User: The target is a DUF2620 domain-containing protein.

Target sequence: MNETRSIRVVAAGVDAPTMARIAQDAGGGRVEAAALGDMQGARLVKKGQADYYIGTCWSGGGGALAAATAILGAKQVGIVGTPGMVVTEERVRTMVGEGRIAFGFAYEQTTTAIPLIIKEILAHRDAQEGRAGDR

Starting binder: SDDDEDDEEFDRLFKKNAKKFKKDIKKMNEKQLKKLRKEFKKIAKYAKENGADFETVFILFLMDKLSFA

Co-folded model of the target and the binder:
């Protein structure tokens, strides 16, 4: 397996264009990120046309994680941080490892949460591809 | 009829969860509540189509909409 496919990330909610830029920068050329409407973005993920969804919460916005939950189901959604709960690498790693594909955090946590989410997503893909390659 | 079911579900969930959002709710007038219900109906349609848990979706919606920095 010599091909590497970009991971496609949808950003939705308040400050979605900035979130997409942060996700793409954190990906180091391995992530393609785009800002979309929350329901539109979640539907792309459901169809397999994007891989992950990140959304701001506690923002006064339109309910980016509510839309993801409604379309993808609660088991696919992880809240990695809140105003009262700091984002941690361990929590992000656990949720990515559980197979969650939509992640929520407070809009004030954007610069902390998004790089951690991208790091753990990439690590998870590398672990999966490493296992397949070892065979 | 789908509109009526969504309005009843919104009211039920709103009453059930009102204590969690009590201070924010007391600030809202009827026009604001009507707008909130209308916005939730859009999300509720997808929740119904996909079998998602309405209460979870509703709580997440309110947490985002009613948060004030």
């Amino acid at each position: 397996m010599n091909e590497t496919r970009s991971i496609r990330v949808v950003a939705a909610g308040v400050d979605a264009p900035t979130m997409a830029r942060i996700a793409q920068d954190a990906g180091g050329g391995r992530v393609e990120a785009a800002a979309l409407g929350d329901m539109q973005g979640a539907r792309l993920v459901k169809k397999g046309q994007a891989d992950y969804y990140i959304g701001t919460c506690w923002s006064g916005g339109g309910g980016a994680l509510a839309a993801a939950t409604a379309i993808l189901g609660a088991k696919q959604v992880g809240i990695v941080g809140t105003p009262g709960m700091v984002v941690t690498e361990e929590r992000v790693r656990t949720m990515v490892g559980e197979g969650r594909i939509a992640f929520g955090f407070a809009y004030e946590q954007t610069t902390t949460a998004i790089p951690l989410i991208i790091k753990e997503i990439l690590a998870h893909r590398d672990a999966q591809e490493g296992r397949a390659g070892d065979r | 009829s789908d509109d009526d079911e969504d309005d009843e579900e919104f009211d039920r969930l709103f009453k059930k969860n009102a204590k969690k959002f009590k201070k924010d709710i007391k600030k809202m007038n009827e026009k604001q509540l009507k707008k909130l219900r209308k916005e939730f109906k859009k999300i509720a349609k997808y929740a119904k189509e996909n079998g998602a848990d309405f209460e979870t979706v509703f709580i997440l919606f309110l947490m985002d909409k009613l948060s004030f920095a």

Advisor: All structures and outcomes here are computed predictions, untested by experiment.

User: Is predicted binding worse or better with the binder swaps F61Q and D64E?

Advisor: Far worse, most likely. Binder D64 originally hydrogen-bonds to the backbone of the target's glycine-rich loop, while F61 only grazes the target. The variant has no reliable pose. A longer glutamate may misalign those bonds, but either swap could be responsible.

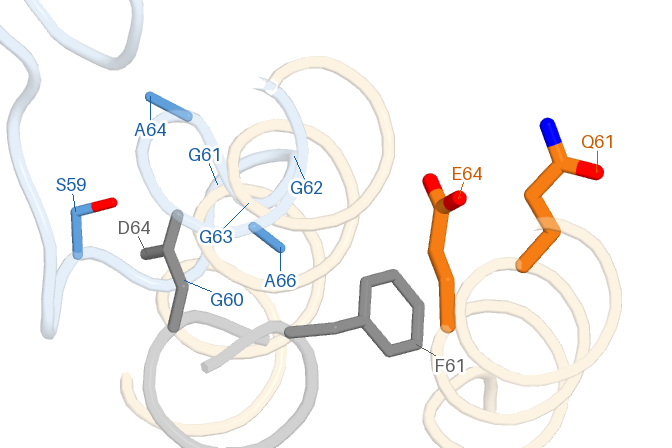
D64E and F61Q overlaid on the earlier pose near target S59 through A64, with old side chains gray, new ones orange and target residues blue. These views use one predicted model apiece and draw its polar contacts as dashes; a bond that most other predictions lack is treated as absent in the text.

User: Is L60F with M63K deleterious to binding?

Advisor: Yes, it is predicted to be deleterious. In the baseline, the best design so far, binder L60 rests against target A66 and T69, and M63 against target W58. The new contacts are uncertain, and this trial cannot separate added bulk from added charge.

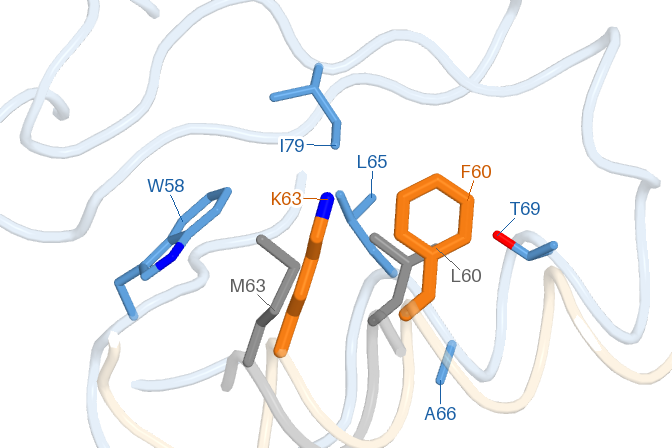
L60F and M63K near target W58, A66 and T69.

User: Quick sanity check on A47Y with D64L: gain, loss, or wash?

Advisor: A large predicted loss, with no dependable pose. Tyrosine may crowd target A70, which binder A47 touches, and leucine's side chain cannot hydrogen-bond to the target loop as aspartate's can.

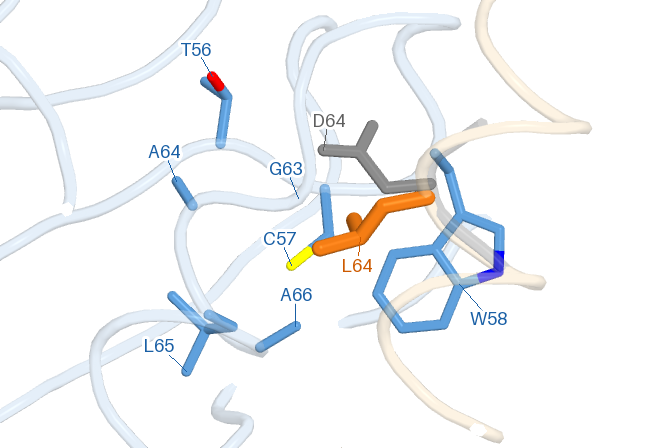
D64L overlaid on the earlier pose near target C57, W58 and G63.

User: Which binds more tightly, the baseline or the variant with Y46W and A69Y?

Advisor: The baseline, by a wide predicted margin. Binder Y46 lies against target M39, R43 and I71, while A69 makes no lasting contact. Tryptophan may fit that patch poorly, but the variant's placement is unresolved and neither swap is isolated.

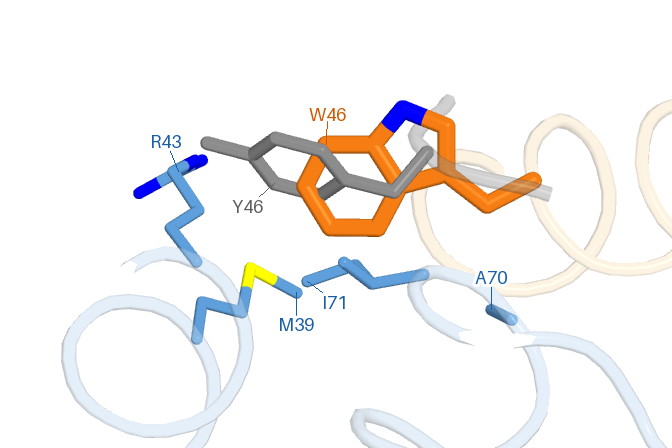
Y46W near target M39, R43 and I71.

User: Does A47W make this a better binder?

Advisor: No, it is predicted to be a far worse one. Binder A47 sits against target A70, and the variant finds no convincing pose. Facing alanines let helices approach closely, so there is probably no room for tryptophan.

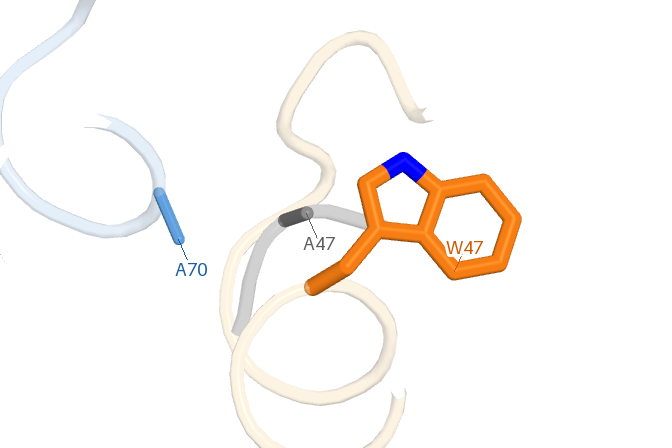
A47W beside target A70.

User: Quick question: does N50I improve binding?

Advisor: No, predicted binding drops. Binder N50 hydrogen-bonds to target K46 and the A70 backbone, and touches target I71. The new contacts are uncertain, but isoleucine's side chain cannot form those bonds, which likely explains the loss.

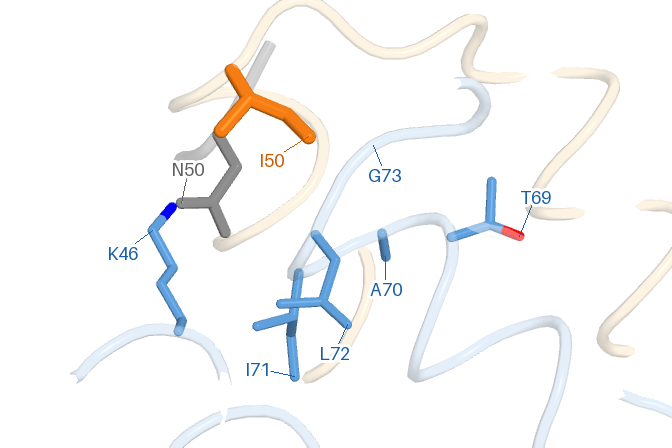
N50I near target K46, A70 and I71.

User: Does predicted binding get worse or better with M63K alone?

Advisor: Better, most likely, and M63K joins the baseline. Methionine rests on target W58 while lysine only brushes it, so the contacts don't explain the gain. The result does point to L60F as the liability in their earlier pairing.

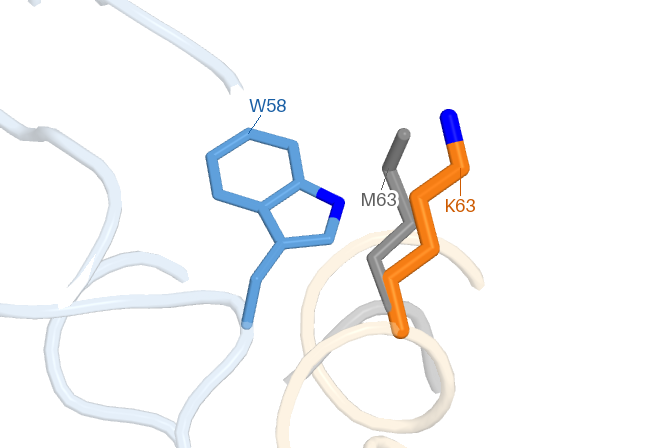
M63K beside target W58.

User: Is Y46E with K65F deleterious?

Advisor: Yes, predicted binding is weaker. Binder E46 keeps tyrosine's contacts with target M39 and I71 and forms a salt bridge to target R43. But F65 only skims target G62, where lysine packed, and binder positions 64 and 65 both lose hydrogen bonds to the target's G61 backbone. Those losses may outweigh the bridge here.

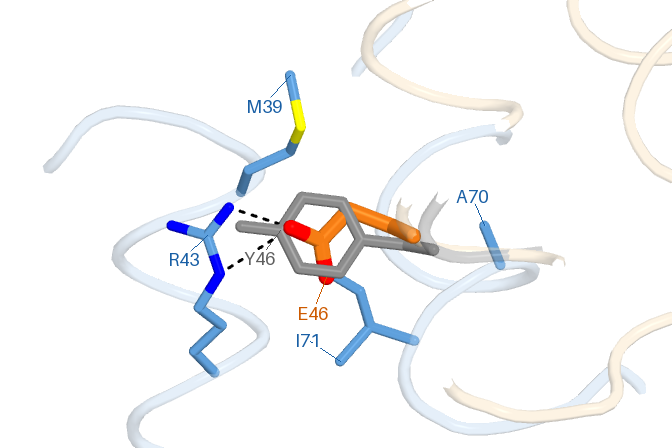
Y46E near target M39, R43 and I71.

User: I43Q with S67E: gain, loss, or wash?

Advisor: A large predicted loss. In the baseline, binder I43 contacts target A66, and S67 contacts target W58. The variant cannot be placed reliably. An amide against alanine or a negative charge beside tryptophan could each be costly.

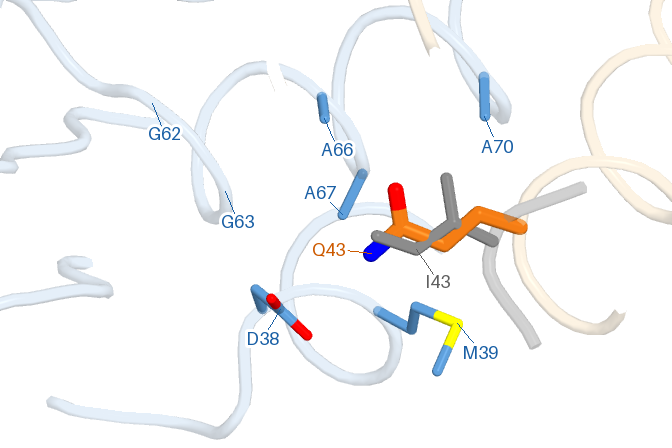
I43Q near target M39, A66 and A67.

User: Compare A47L plus K65R with the baseline: which binds more tightly?

Advisor: The baseline is predicted to, by far. Binder A47 meets target A70, and K65 hydrogen-bonds to the target's G61 backbone; their replacements have no trustworthy pose. Crowding at 47 would fit the A47W trial, though K65R may contribute.

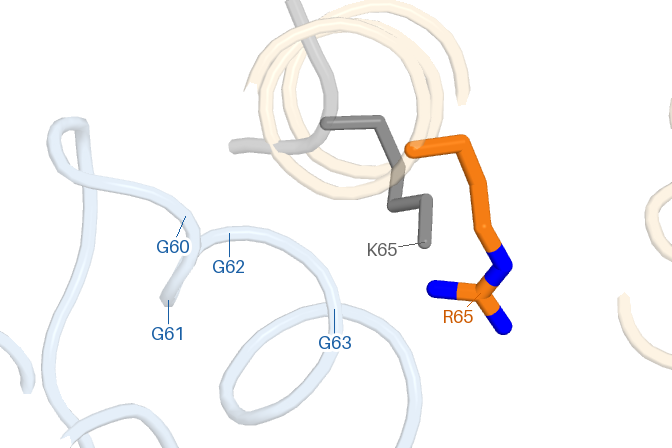
K65R near target G60 through G63.

User: Do K42Y and S67A make a better binder?

Advisor: No, a much worse one in the predictions. Binder K42 leans on target M39, and S67 on target W58. With no settled pose for the variant, the contacts don't show whether the added ring or the missing hydroxyl matters.

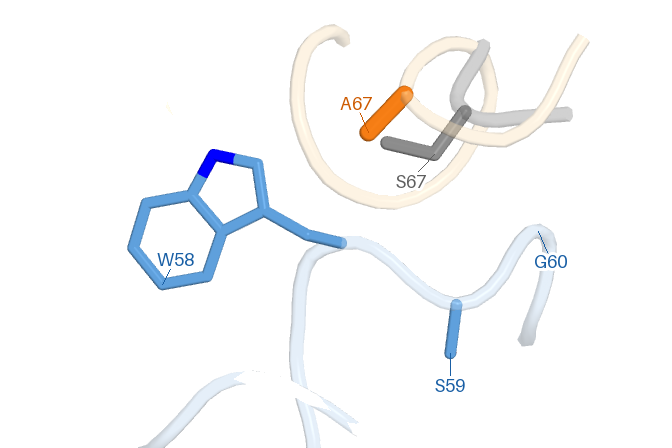
S67A overlaid on the earlier pose near target W58, S59 and G60.

User: Does Y46L with L60Y improve binding?

Advisor: No, predicted binding falls sharply, and the pose is uncertain. Tyrosine may be too bulky where binder L60 meets target A66 and T69, echoing L60F. Y46L also removes a ring from target M39, R43 and I71, so the cause stays open.

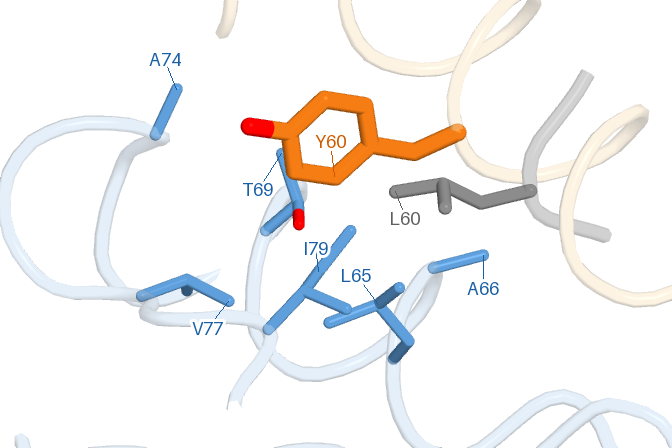
L60Y near target L65, A66 and T69.

User: Is predicted binding worse or better with L60A?

Advisor: Worse, most likely. Alanine touches target L65 and A66 but gives up leucine's contact with T69. Binder D64 gains hydrogen bonds to the target backbone, yet binder A47, V57 and D64 lose packing against target A70, A66 and C57, respectively. Leucine may be the spacer that keeps the interface seated.

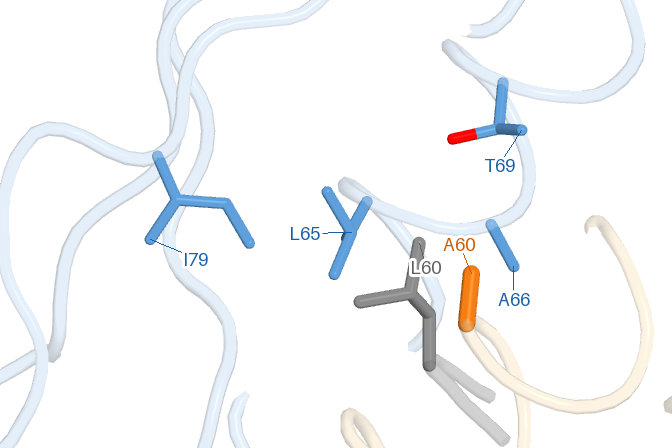
L60A near target L65, A66 and T69.

User: Is I43S deleterious?

Advisor: Yes, severely so in the predictions. Binder I43 presses against target A66, and with serine no clear pose emerges. A small polar side chain probably cannot cover this nonpolar patch.

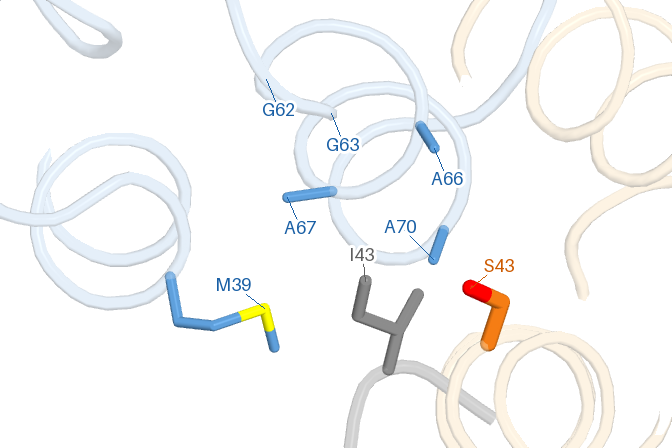
I43S near target M39, A66 and A67.

User: Quick check on K42N with F61L: gain, loss, or wash?

Advisor: A predicted loss. Binder L61 packs against target A66, which phenylalanine only grazed, but N42 nearly loses lysine's contact with target M39. Binder V57 also leaves target A66, and D64 loses target C57 and its bond to the G61 backbone. Either swap could cause this loosening.

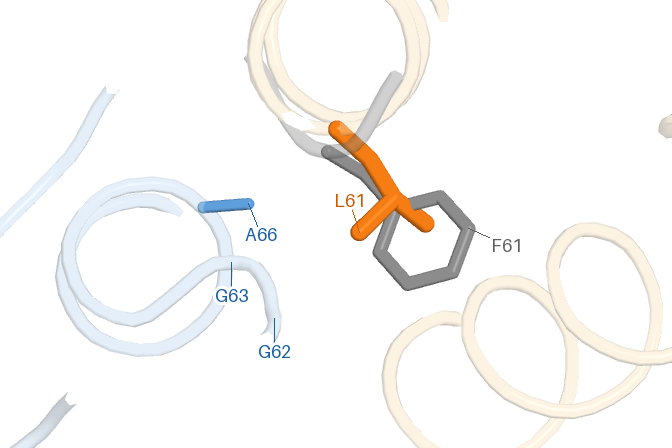
F61L near target G62, G63 and A66.

User: Which binds more tightly, K42P plus K65F or the baseline?

Advisor: The variant is predicted to, and both swaps carry forward. Binder P42 still touches target M39, while F65 gives up lysine's bond to target G61 and just brushes G60. Binder I43 gains target M39 and A67, and F61 gains target G63, although D64 loses its bonds to target G61 and G63. Proline may reshape the binder helix to improve packing, but its effect is not isolated.

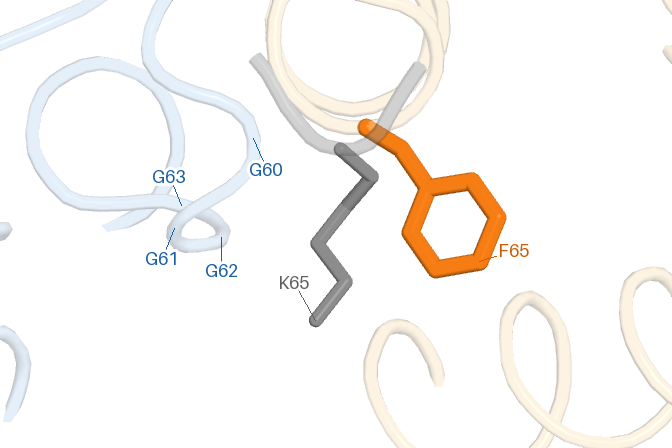
K65F near target G60 through G63.

User: Do Y46E and A52S make a better binder?

Advisor: Yes, they are predicted to, and both enter the baseline. Binder E46 trades tyrosine's packing against target M39 and R43 for a salt bridge to R43. S52 keeps alanine's contact with target A70 and adds hydrogen bonds to the T69 and A70 backbone, plausibly capping that helix. Binder D64 regains its bond to target G63, while I43 loses target M39 and N50 its bond to target A70. Y46E and K65F fared worse as a pair earlier, so their value seems to depend on the surrounding swaps.

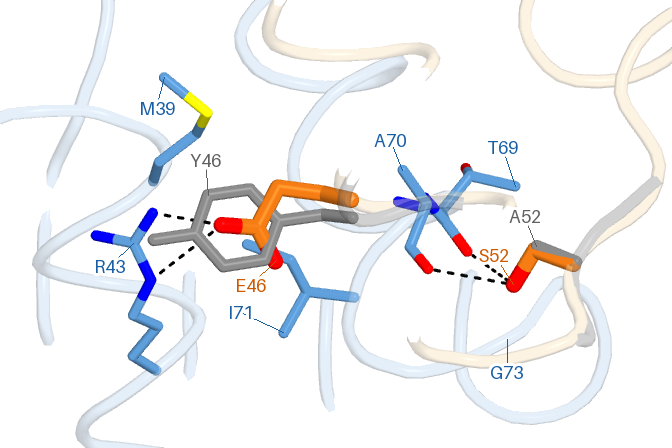
Y46E and A52S near target R43, T69, A70 and I71.

User: Quick question: does Q32E improve binding?

Advisor: No, predicted binding stays about the same, and the baseline stands. Neither side chain holds a contact with the target, so the new charge probably has little to act on.

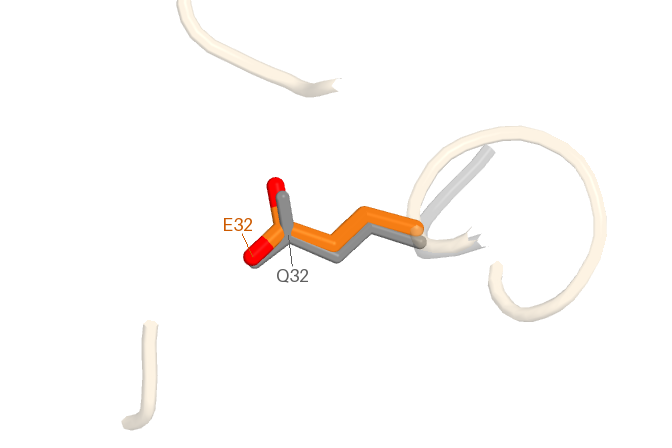
Q32E, with no target residue close enough to draw.

User: Is predicted binding worse or better with L33F and T56E?

Advisor: Most likely neither, so neither swap is kept. Binder position 33 makes no lasting contact either way, and position 56 merely shifts from grazing target T69 to grazing A74.

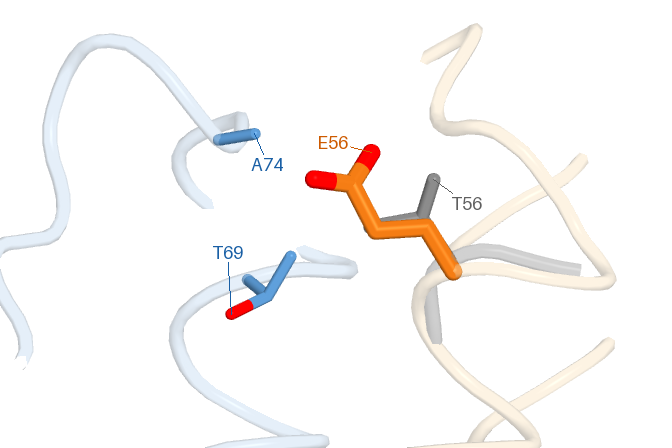
T56E near target T69 and A74.

User: Which design is best overall, and what does this target want?

Advisor: The design carrying K42P, Y46E, A52S, M63K and K65F is predicted to bind far better than the start, with a confidently modelled interface.

Final binder: SDDDEDDEEFDRLFKKNAKKFKKDIKKMNEKQLKKLRKEFKPIAKEAKENGSDFETVFILFLKDFLSFA

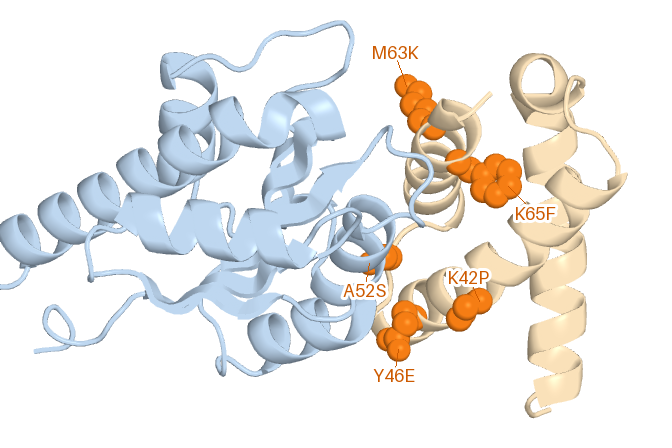
The final complex, with the target pale blue, the binder pale orange and side chains changed from the start as orange spheres.

The predictions favor a close nonpolar fit against the target helix around A66, T69 and A70. On the binder, that means hydrophobic I43, tiny A47 and medium-sized L60, supported by V57 and F61. They also favor keeping binder D64, which hydrogen-bonds to the target's glycine-rich loop, with K63 and S67 beside target W58. At the other end, binder E46 pairs with target R43, N50 bonds to target K46, and S52 offers a hydroxyl to the target backbone. Binder P42, E46, S52 and F65 are supported only in combination.

The clearest things to avoid in the binder are bulk at 47, a small polar residue at 43, a nonpolar residue at 50 and a shortened side chain at 60. Paired swaps also argue, less directly, against aromatic rings at 60 and against replacing D64 or S67.